# Mutating a nanobody against an Arcobacteraceae carrier domain-containing protein

The starting design was a 122-residue nanobody that sat against a largely helical face of its target, a carrier domain-containing protein from Arcobacteraceae. All structures and binding effects described here were computed, and none was measured. Residues are numbered sequentially along each chain, without an antibody numbering scheme.

Target: MSEIIETINRILVEENAKPLKNENDLLIDSELDSFGYAILWIELNEEYKCFPVEYVNEIDYETYKLKDLIERIQNAS

Starting design: QVQLQESGGGSVQAGGSLTLSCAASGYSISDYIMGWFRQAPGKENEGVAAISRSGDLATYADSVKGRFTISRDNAKDTVYLRMNSLKPEDTAIYYCASRGRGSYGYRGFDYWGQGTQVTVSS

Predicted complex (target, then binder):
């Protein structure tokens, strides 16, 4: 849990976005710009190998939470 | 030592297409995430596209999604940006860049080319 959250928040901060604190926070609450999301998905896929383009393209950003991201990573390990 | 050199820029009418190339020397791009950035007159540098080390994931800023395609040929140490349906708003200097582990430099990109001008007339 904490290592995954630390990795996500490191990338968010590097992209001048807000770290996420709560599992129920929406990913869009980070305030990433569109290229920031591009980098997030590439970096997470390099680390965890579980973010193919079809998954990323189907994300509904109105409802996608930090916990959904964490669960994706956890279920792939 | 390490060098990125862009080519393929030029002038085109709106609706047209261009393909930019970026040749690396002094290192192998297979170890790096590669990206394209652009800077329009009077605007800040913005990220356009990025591609994973193996090329298995390519991602785009919203402003170019569906129109631009990033690709890489690691055997030739070359990265490409195919730009379709060009708009006057795409007019900018385009930069190729590489991102290594230990992220420093602008948006984590450490090595940068000198840029190639793309001009899209209406």
């Amino acid at each position: 849990m904490s290592e995954i959250i630390e990795t996500i928040n490191r990338i968010l901060v590097e992209e001048n976005a807000k770290p996420l604190k709560n599992e129920n926070d929406l990913l869009i609450d980070s305030e990433l710009d569109s290229f920031g999301y591009a980098i997030l998905w590439i970096e997470l896929n390099e680390e965890y190998k579980c973010f193919p383009v079809e998954y990323v393209n189907e994300i509904d950003y109105e409802t996608y939470k930090l916990k959904d991201l964490i669960e994706r990573i956890q279920n792939a390990s | 030592q390490v060098q990125l050199q862009e080519s393929g820029g030029g002038s085109v009418q709106a609706g047209g297409s261009l393909t930019l190339s970026c040749a690396a020397s002094g290192y192998s791009i297979s170890d790096y995430i590669m990206g394209w950035f652009r800077q329009a007159p009077g605007k800040e540098n913005e990220g356009v596209a990025a591609i994973s080390r193996s090329g298995d994931l390519a991602t785009y800023a919203d402003s170019v999604k569906g129109r631009f395609t990033i690709s890489r040929d690691n055997a030739k140490d070359t990265v490409y940006l195919r730009m379709n349906s060009l708009k006057p708003e795409d007019t900018a200097i385009y930069y190729c860049a590489s991102r290594g582990r230990g992220s420093y430099g602008y948006r984590g990109f450490d090595y940068w080319g000198q840029g190639t001008q793309v001009t899209v007339s209406s």

The binder's F37, A50 and F109 gathered around target F35, while its I33, L57 and T59 met target I42. Binder R53 in CDR2, and R99 and R107 in CDR3, formed salt bridges with acidic target residues. Each trial changed one binder residue in the working design, the best found up to that point, and was judged against it.

Trial 1. R99G gave a poorer predicted binder. In CDR3, the arginine had formed salt bridges with target E14, E15 and E43 and had lain against E43. Glycine made no steady contact. It removed both the charge and the bulk, so this trial alone could not show which mattered.

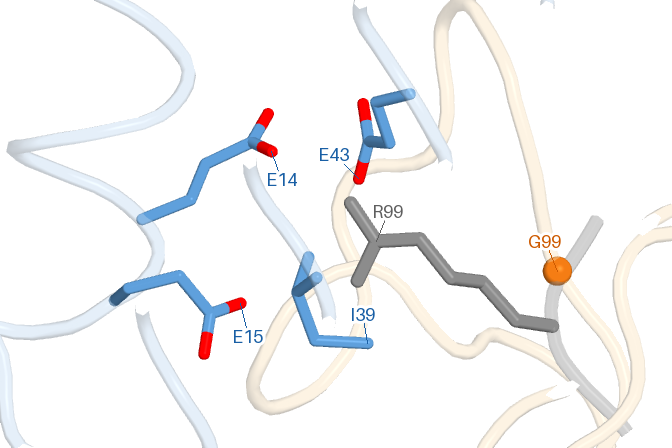
R99G near target E14, E15, I39 and E43, with the old side chain gray, the new one orange and target residues blue. The close-ups each come from a single predicted structure, whose polar contacts are dashed; the text goes by what most predictions agree on, which may be fewer bonds.

Trial 2. With R107D, the modelled interaction got weaker. This CDR3 arginine had paired with target E15 and D33, whereas aspartate only grazed E14 and E15. Placing a negative charge beside these acidic residues was a likely cause.

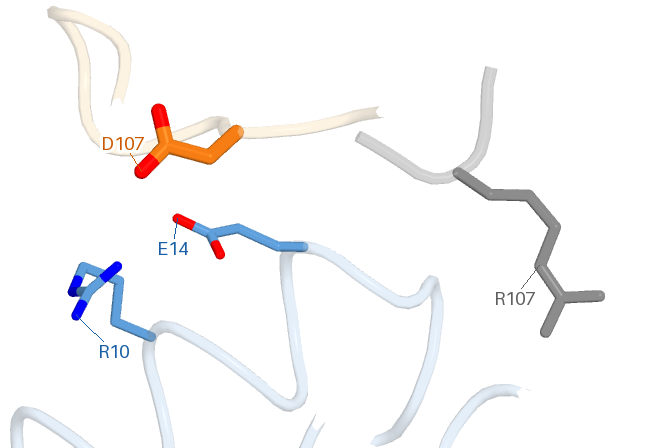
R107D with target R10 and E14, the old binder laid onto the new pose.

Trial 3. L57E left predicted binding about the same. The CDR2 leucine had nestled among target W41, I42, N45 and V53. Glutamate gave up that packing but hydrogen-bonded to N45, and binder R53 gained a salt bridge with target E43. These polar gains may have offset the losses, which included binder T59's hydrogen bond. Leucine was retained.

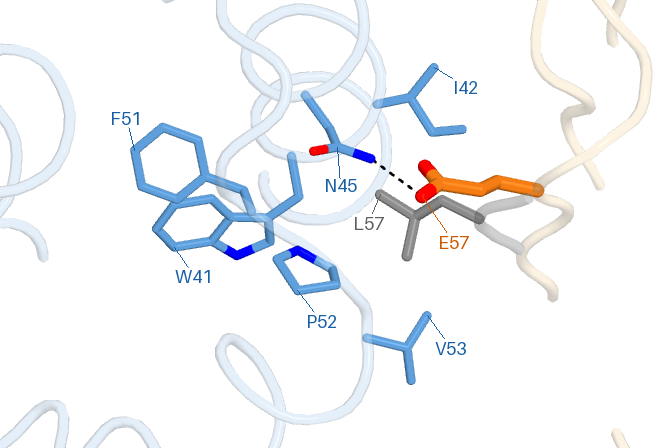
L57E with target W41, I42, N45 and V53.

Trial 4. R99M was computed to be favorable and entered the working design. Methionine still lay against target E43, though the three salt bridges were gone, as were those of binder R107. Binder Y104 gained contact with target E14 and E43. Together with the glycine result, this suggested that position 99 benefited from a long side chain filling the space and did not need a charge.

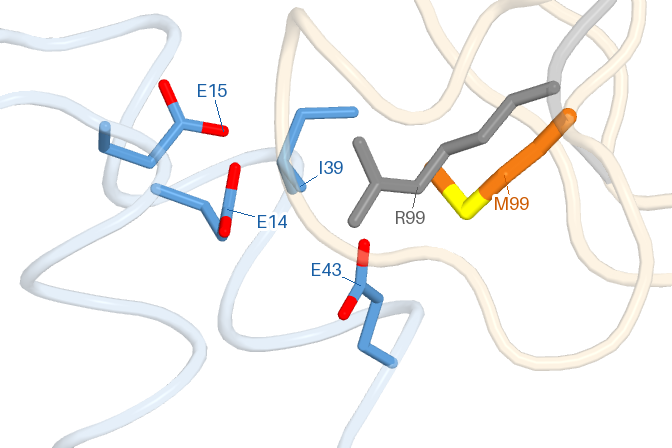
R99M with target E14, E15, I39 and E43.

Trial 5. S103R made little difference to the modelled interaction and was not kept. Serine and arginine alike only brushed target E43 from this CDR3 position, so the added charge found no steady partner.

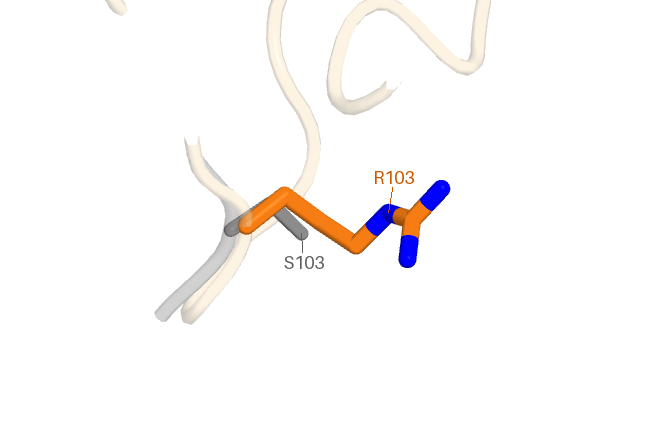
S103R, with no target residue close enough to be drawn.

Trial 6. S54D was computed to be roughly neutral. The CDR2 serine had scarcely reached target K49, and aspartate formed a salt bridge with it. An ion pair near solvent often gains little more than it costs in lost hydration, which may explain why the working design was not displaced.

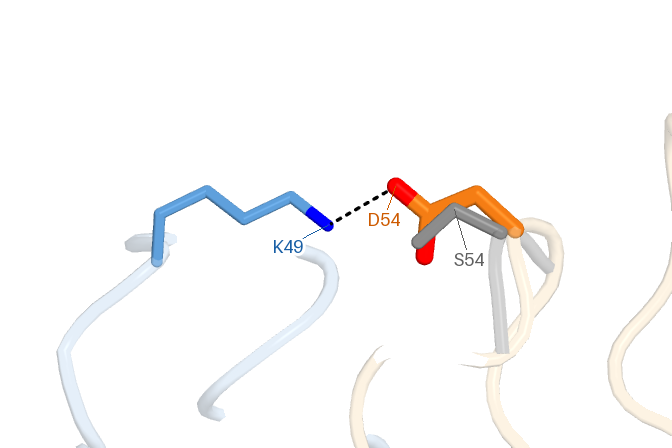
S54D with target K49.

Trial 7. R53Y made the design a poorer predicted binder. Tyrosine preserved this CDR2 position's backbone hydrogen bond and packing with target E46, but could not replace the salt bridge. Binder I33 also lost contact with E46. In contrast to position 99, the positive charge here appeared to contribute.

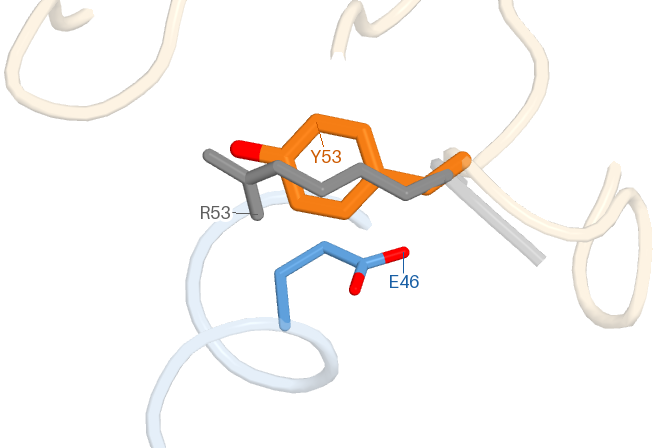
R53Y with target E46.

Trial 8. The modelled interaction got stronger with S52G, which joined R99M in the working design. Both serine and glycine made only glancing contact with target I42 and E46, while binder L57 shifted from target F51 to V53. That shift had also occurred in trials without a gain, so the contacts did not explain the result. Glycine may have let CDR2 settle more comfortably.

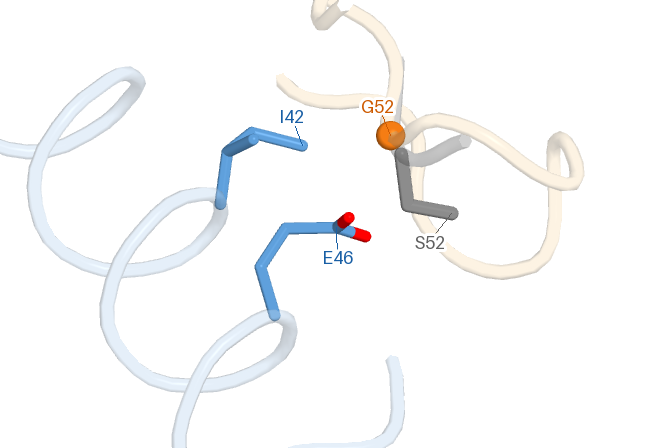
S52G with target I42 and E46.

Trial 9. T59P was computed to be strongly unfavorable. Threonine in CDR2 had hydrogen-bonded to the backbone of target A38 and rested against A38 and I42. Proline kept the packing but lost the bond, and binder D56 lost its own hydrogen bond to target N45. Proline has no donor group and constrains the backbone, and both properties probably counted against it.

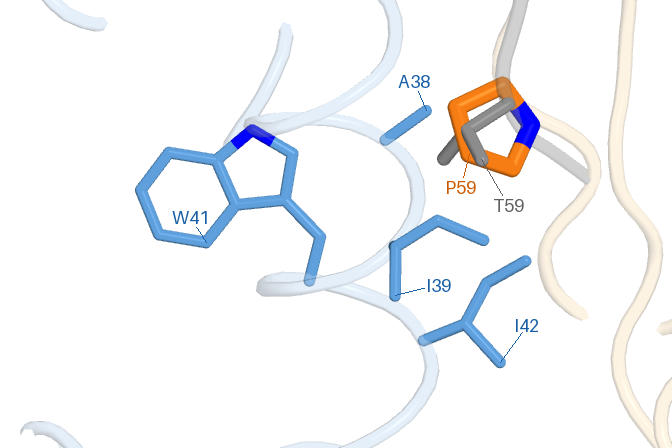
T59P with target A38, I39, W41 and I42.

Trial 10. R107H produced no clear change in predicted binding and was set aside. In this working design the arginine merely leaned on target E14, and histidine lightly touched E14 and N16. With no salt bridge to lose, the position apparently tolerated a mostly neutral residue, although aspartate had been unfavorable in the starting design.

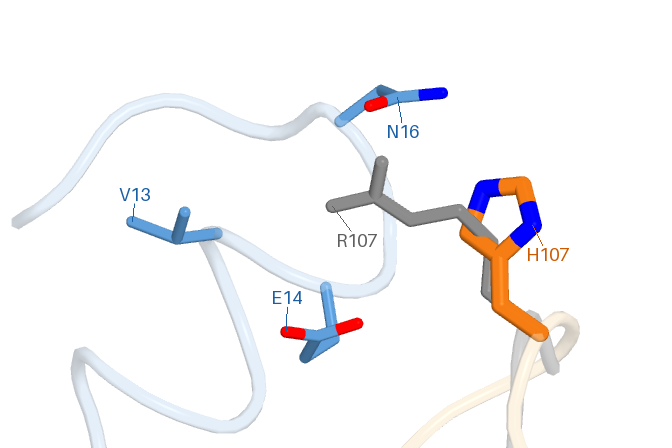
R107H with target V13, E14 and N16.

Trial 11. Y104D gave a better predicted binder and was carried forward. The CDR3 tyrosine had hydrogen-bonded to target R10 and lain against R10, I11, E14 and E43, yet aspartate made no steady contact. Elsewhere, binder I33 gained contact with target E43, M99 reached target I39, and R107 recovered its salt bridge with target E15. Removing the ring may have allowed the rest of the interface to seat better.

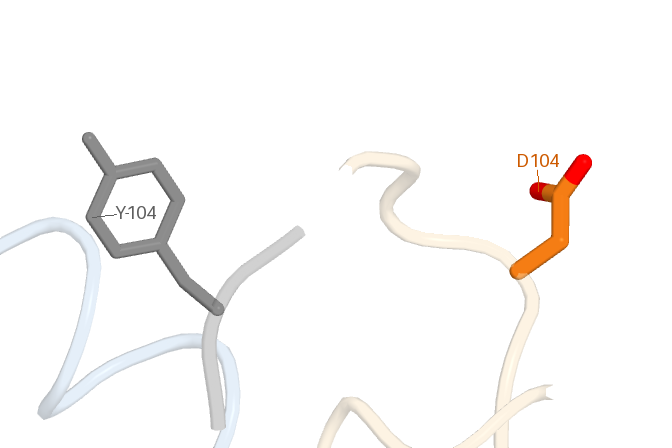
Y104D, the old binder laid onto the new pose, with no target residue close enough to be drawn.

Trial 12. With I51R, the modelled interaction got much weaker. Both residues were only marginally in touch with target I42, and the contacts offered no explanation. This isoleucine at the base of CDR2 usually faces a nanobody's core, where a charged side chain could disturb the loop's support.

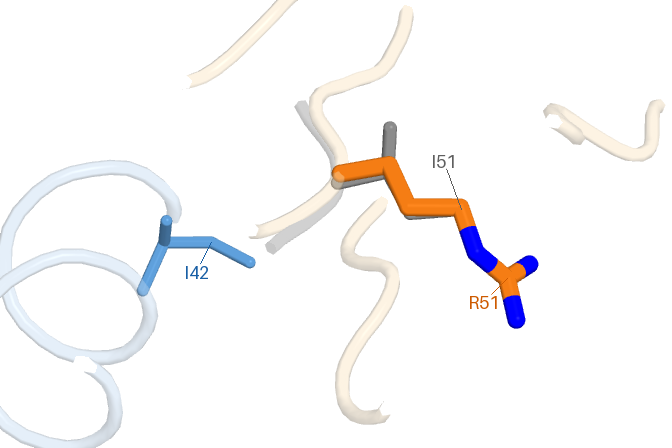
I51R with target I42.

Trial 13. S103R, tried again in the newer working design, once more left predicted binding essentially unchanged. Where serine had just skimmed target E14, arginine now lay against E14 and E43 and formed a salt bridge with E43. However, binder I33 lost contact with E43, and binder G108 lost its backbone hydrogen bond to E14. The exchange seemed even, and serine stayed.

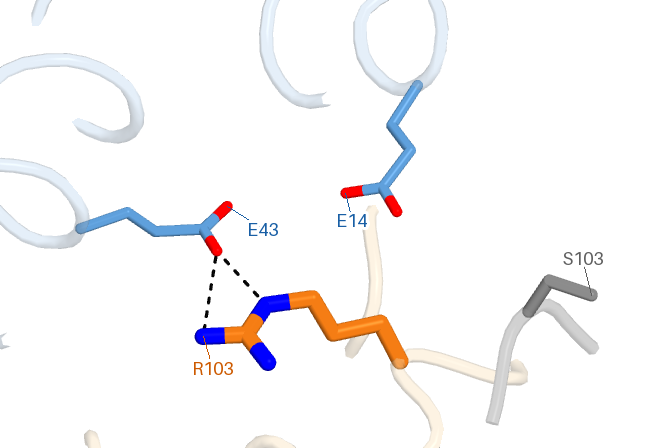
S103R with target E14 and E43, the old binder laid onto the new pose.

Trial 14. A58Y yielded a far poorer predicted binder. The CDR2 alanine had hardly met target I42, whereas tyrosine contacted W41, I42, N45 and V53 and hydrogen-bonded to N45. These were the same residues that binder L57 already covered, and binder D56 lost its bonds to target N45 and K49. The ring probably crowded an occupied site.

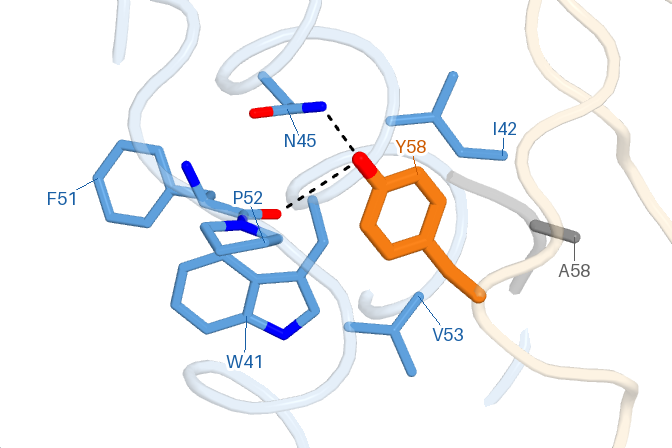
A58Y with target W41, I42, N45 and V53.

Trial 15. A50M was computed to be highly unfavorable. Alanine in CDR2 had sat at the edge of contact with target F35, I39 and I42, and methionine pressed against F35, A38 and I39. Three binder contacts elsewhere disappeared: I33 with target E43, L57 with target V53, and D62's backbone hydrogen bond to target S34. Extra bulk at the center may have wedged the surfaces apart.

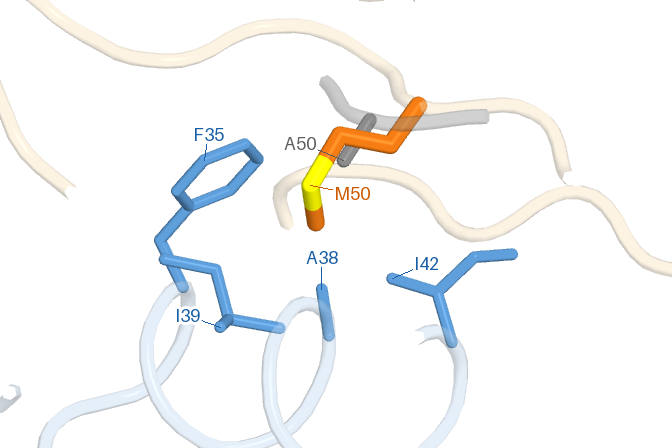
A50M with target F35, A38, I39 and I42.

Trial 16. T59F weakened the modelled interaction. Phenylalanine kept the contacts with target A38 and I42 and added W41 and V56, but could not hydrogen-bond to the A38 backbone. Binder D56 also lost its bonds to target N45 and K49. Both replacements at position 59 thus pointed to the value of threonine's hydroxyl, which broader packing did not make up for.

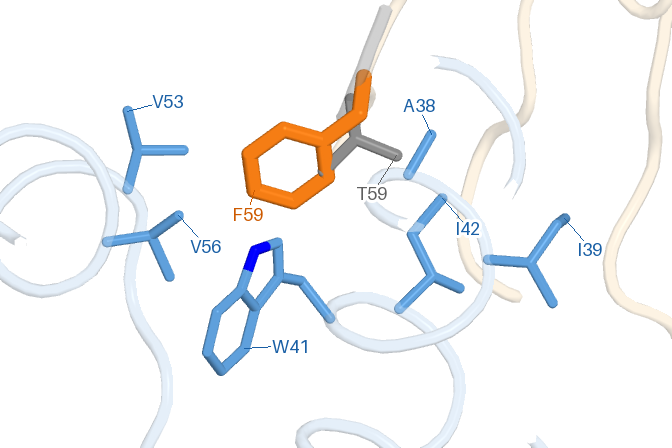
T59F with target A38, W41, I42 and V56.

Trial 17. The modelled interaction got far weaker with L57I. Isoleucine still met target I42, N45 and V53 but no longer reached W41, and binder G108 lost its hydrogen bond to target E14. Glutamate had also lost W41 in the starting design without a penalty, so that loss alone was an incomplete explanation. Isoleucine branches closer to the backbone than either leucine or glutamate, and may have fitted poorly.

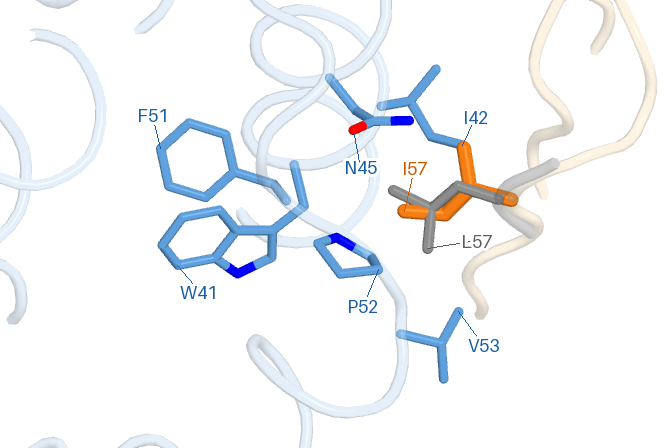
L57I with target W41, I42, N45 and V53.

Trial 18. L57A was a much poorer predicted binder, and its position on the target could not be modelled with confidence. Its contacts were therefore unknown. Alanine was presumably too short to replace leucine's packing against target W41, I42, N45 and V53, and could offer no hydrogen bond as glutamate had.

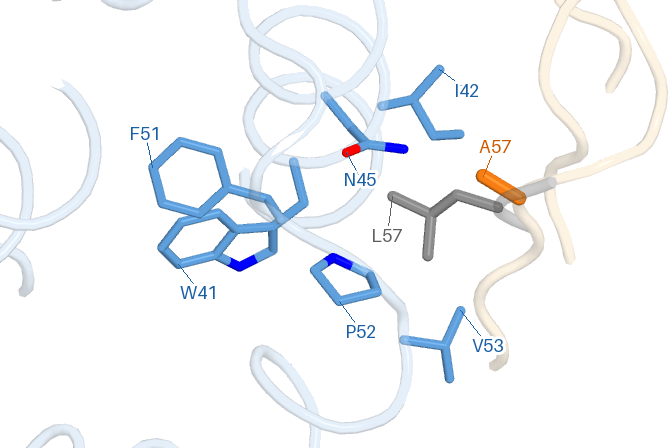
L57A with target W41, I42, N45 and V53.

The best design overall was that of trial 11, carrying S52G+R99M+Y104D. It was a far better predicted binder than the starting design, and its interface was modelled with confidence.

Final design: QVQLQESGGGSVQAGGSLTLSCAASGYSISDYIMGWFRQAPGKENEGVAAIGRSGDLATYADSVKGRFTISRDNAKDTVYLRMNSLKPEDTAIYYCASMGRGSDGYRGFDYWGQGTQVTVSS

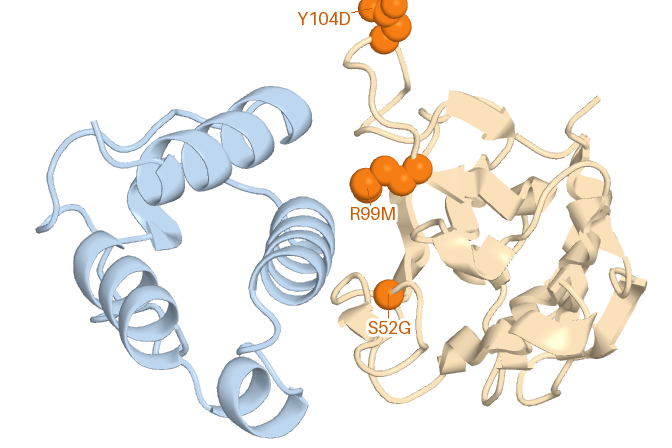
The final complex, with the target pale blue, the binder pale orange and side chains that differ from the start shown as orange spheres.

For this target, the predictions favored close nonpolar packing over F35, I39, W41 and I42, bordered by well-placed polar contacts. In the binder, I33, F37 and F109, which were never varied, supplied part of that cover. Position 57 suited leucine, position 59 a threonine bonded to the backbone of target A38, and position 99 a long, uncharged methionine against target I39 and E43. Around the edge, binder R53 paired with target E46, D56 with target N45 and K49, and R107 with target E15 and D33, though histidine was tolerated at 107 in an earlier design.

The predictions also favored leaving room in the binder: glycine at 52, alanine at 50 and 58, and aspartate in place of tyrosine at 104. They argued against arginine at 51, tyrosine at 53, isoleucine or alanine at 57, proline or phenylalanine at 59, glycine at 99 and aspartate at 107. New salt bridges from positions 54 and 103 brought no predicted gain, and larger side chains that added contacts while displacing existing ones were often unfavorable.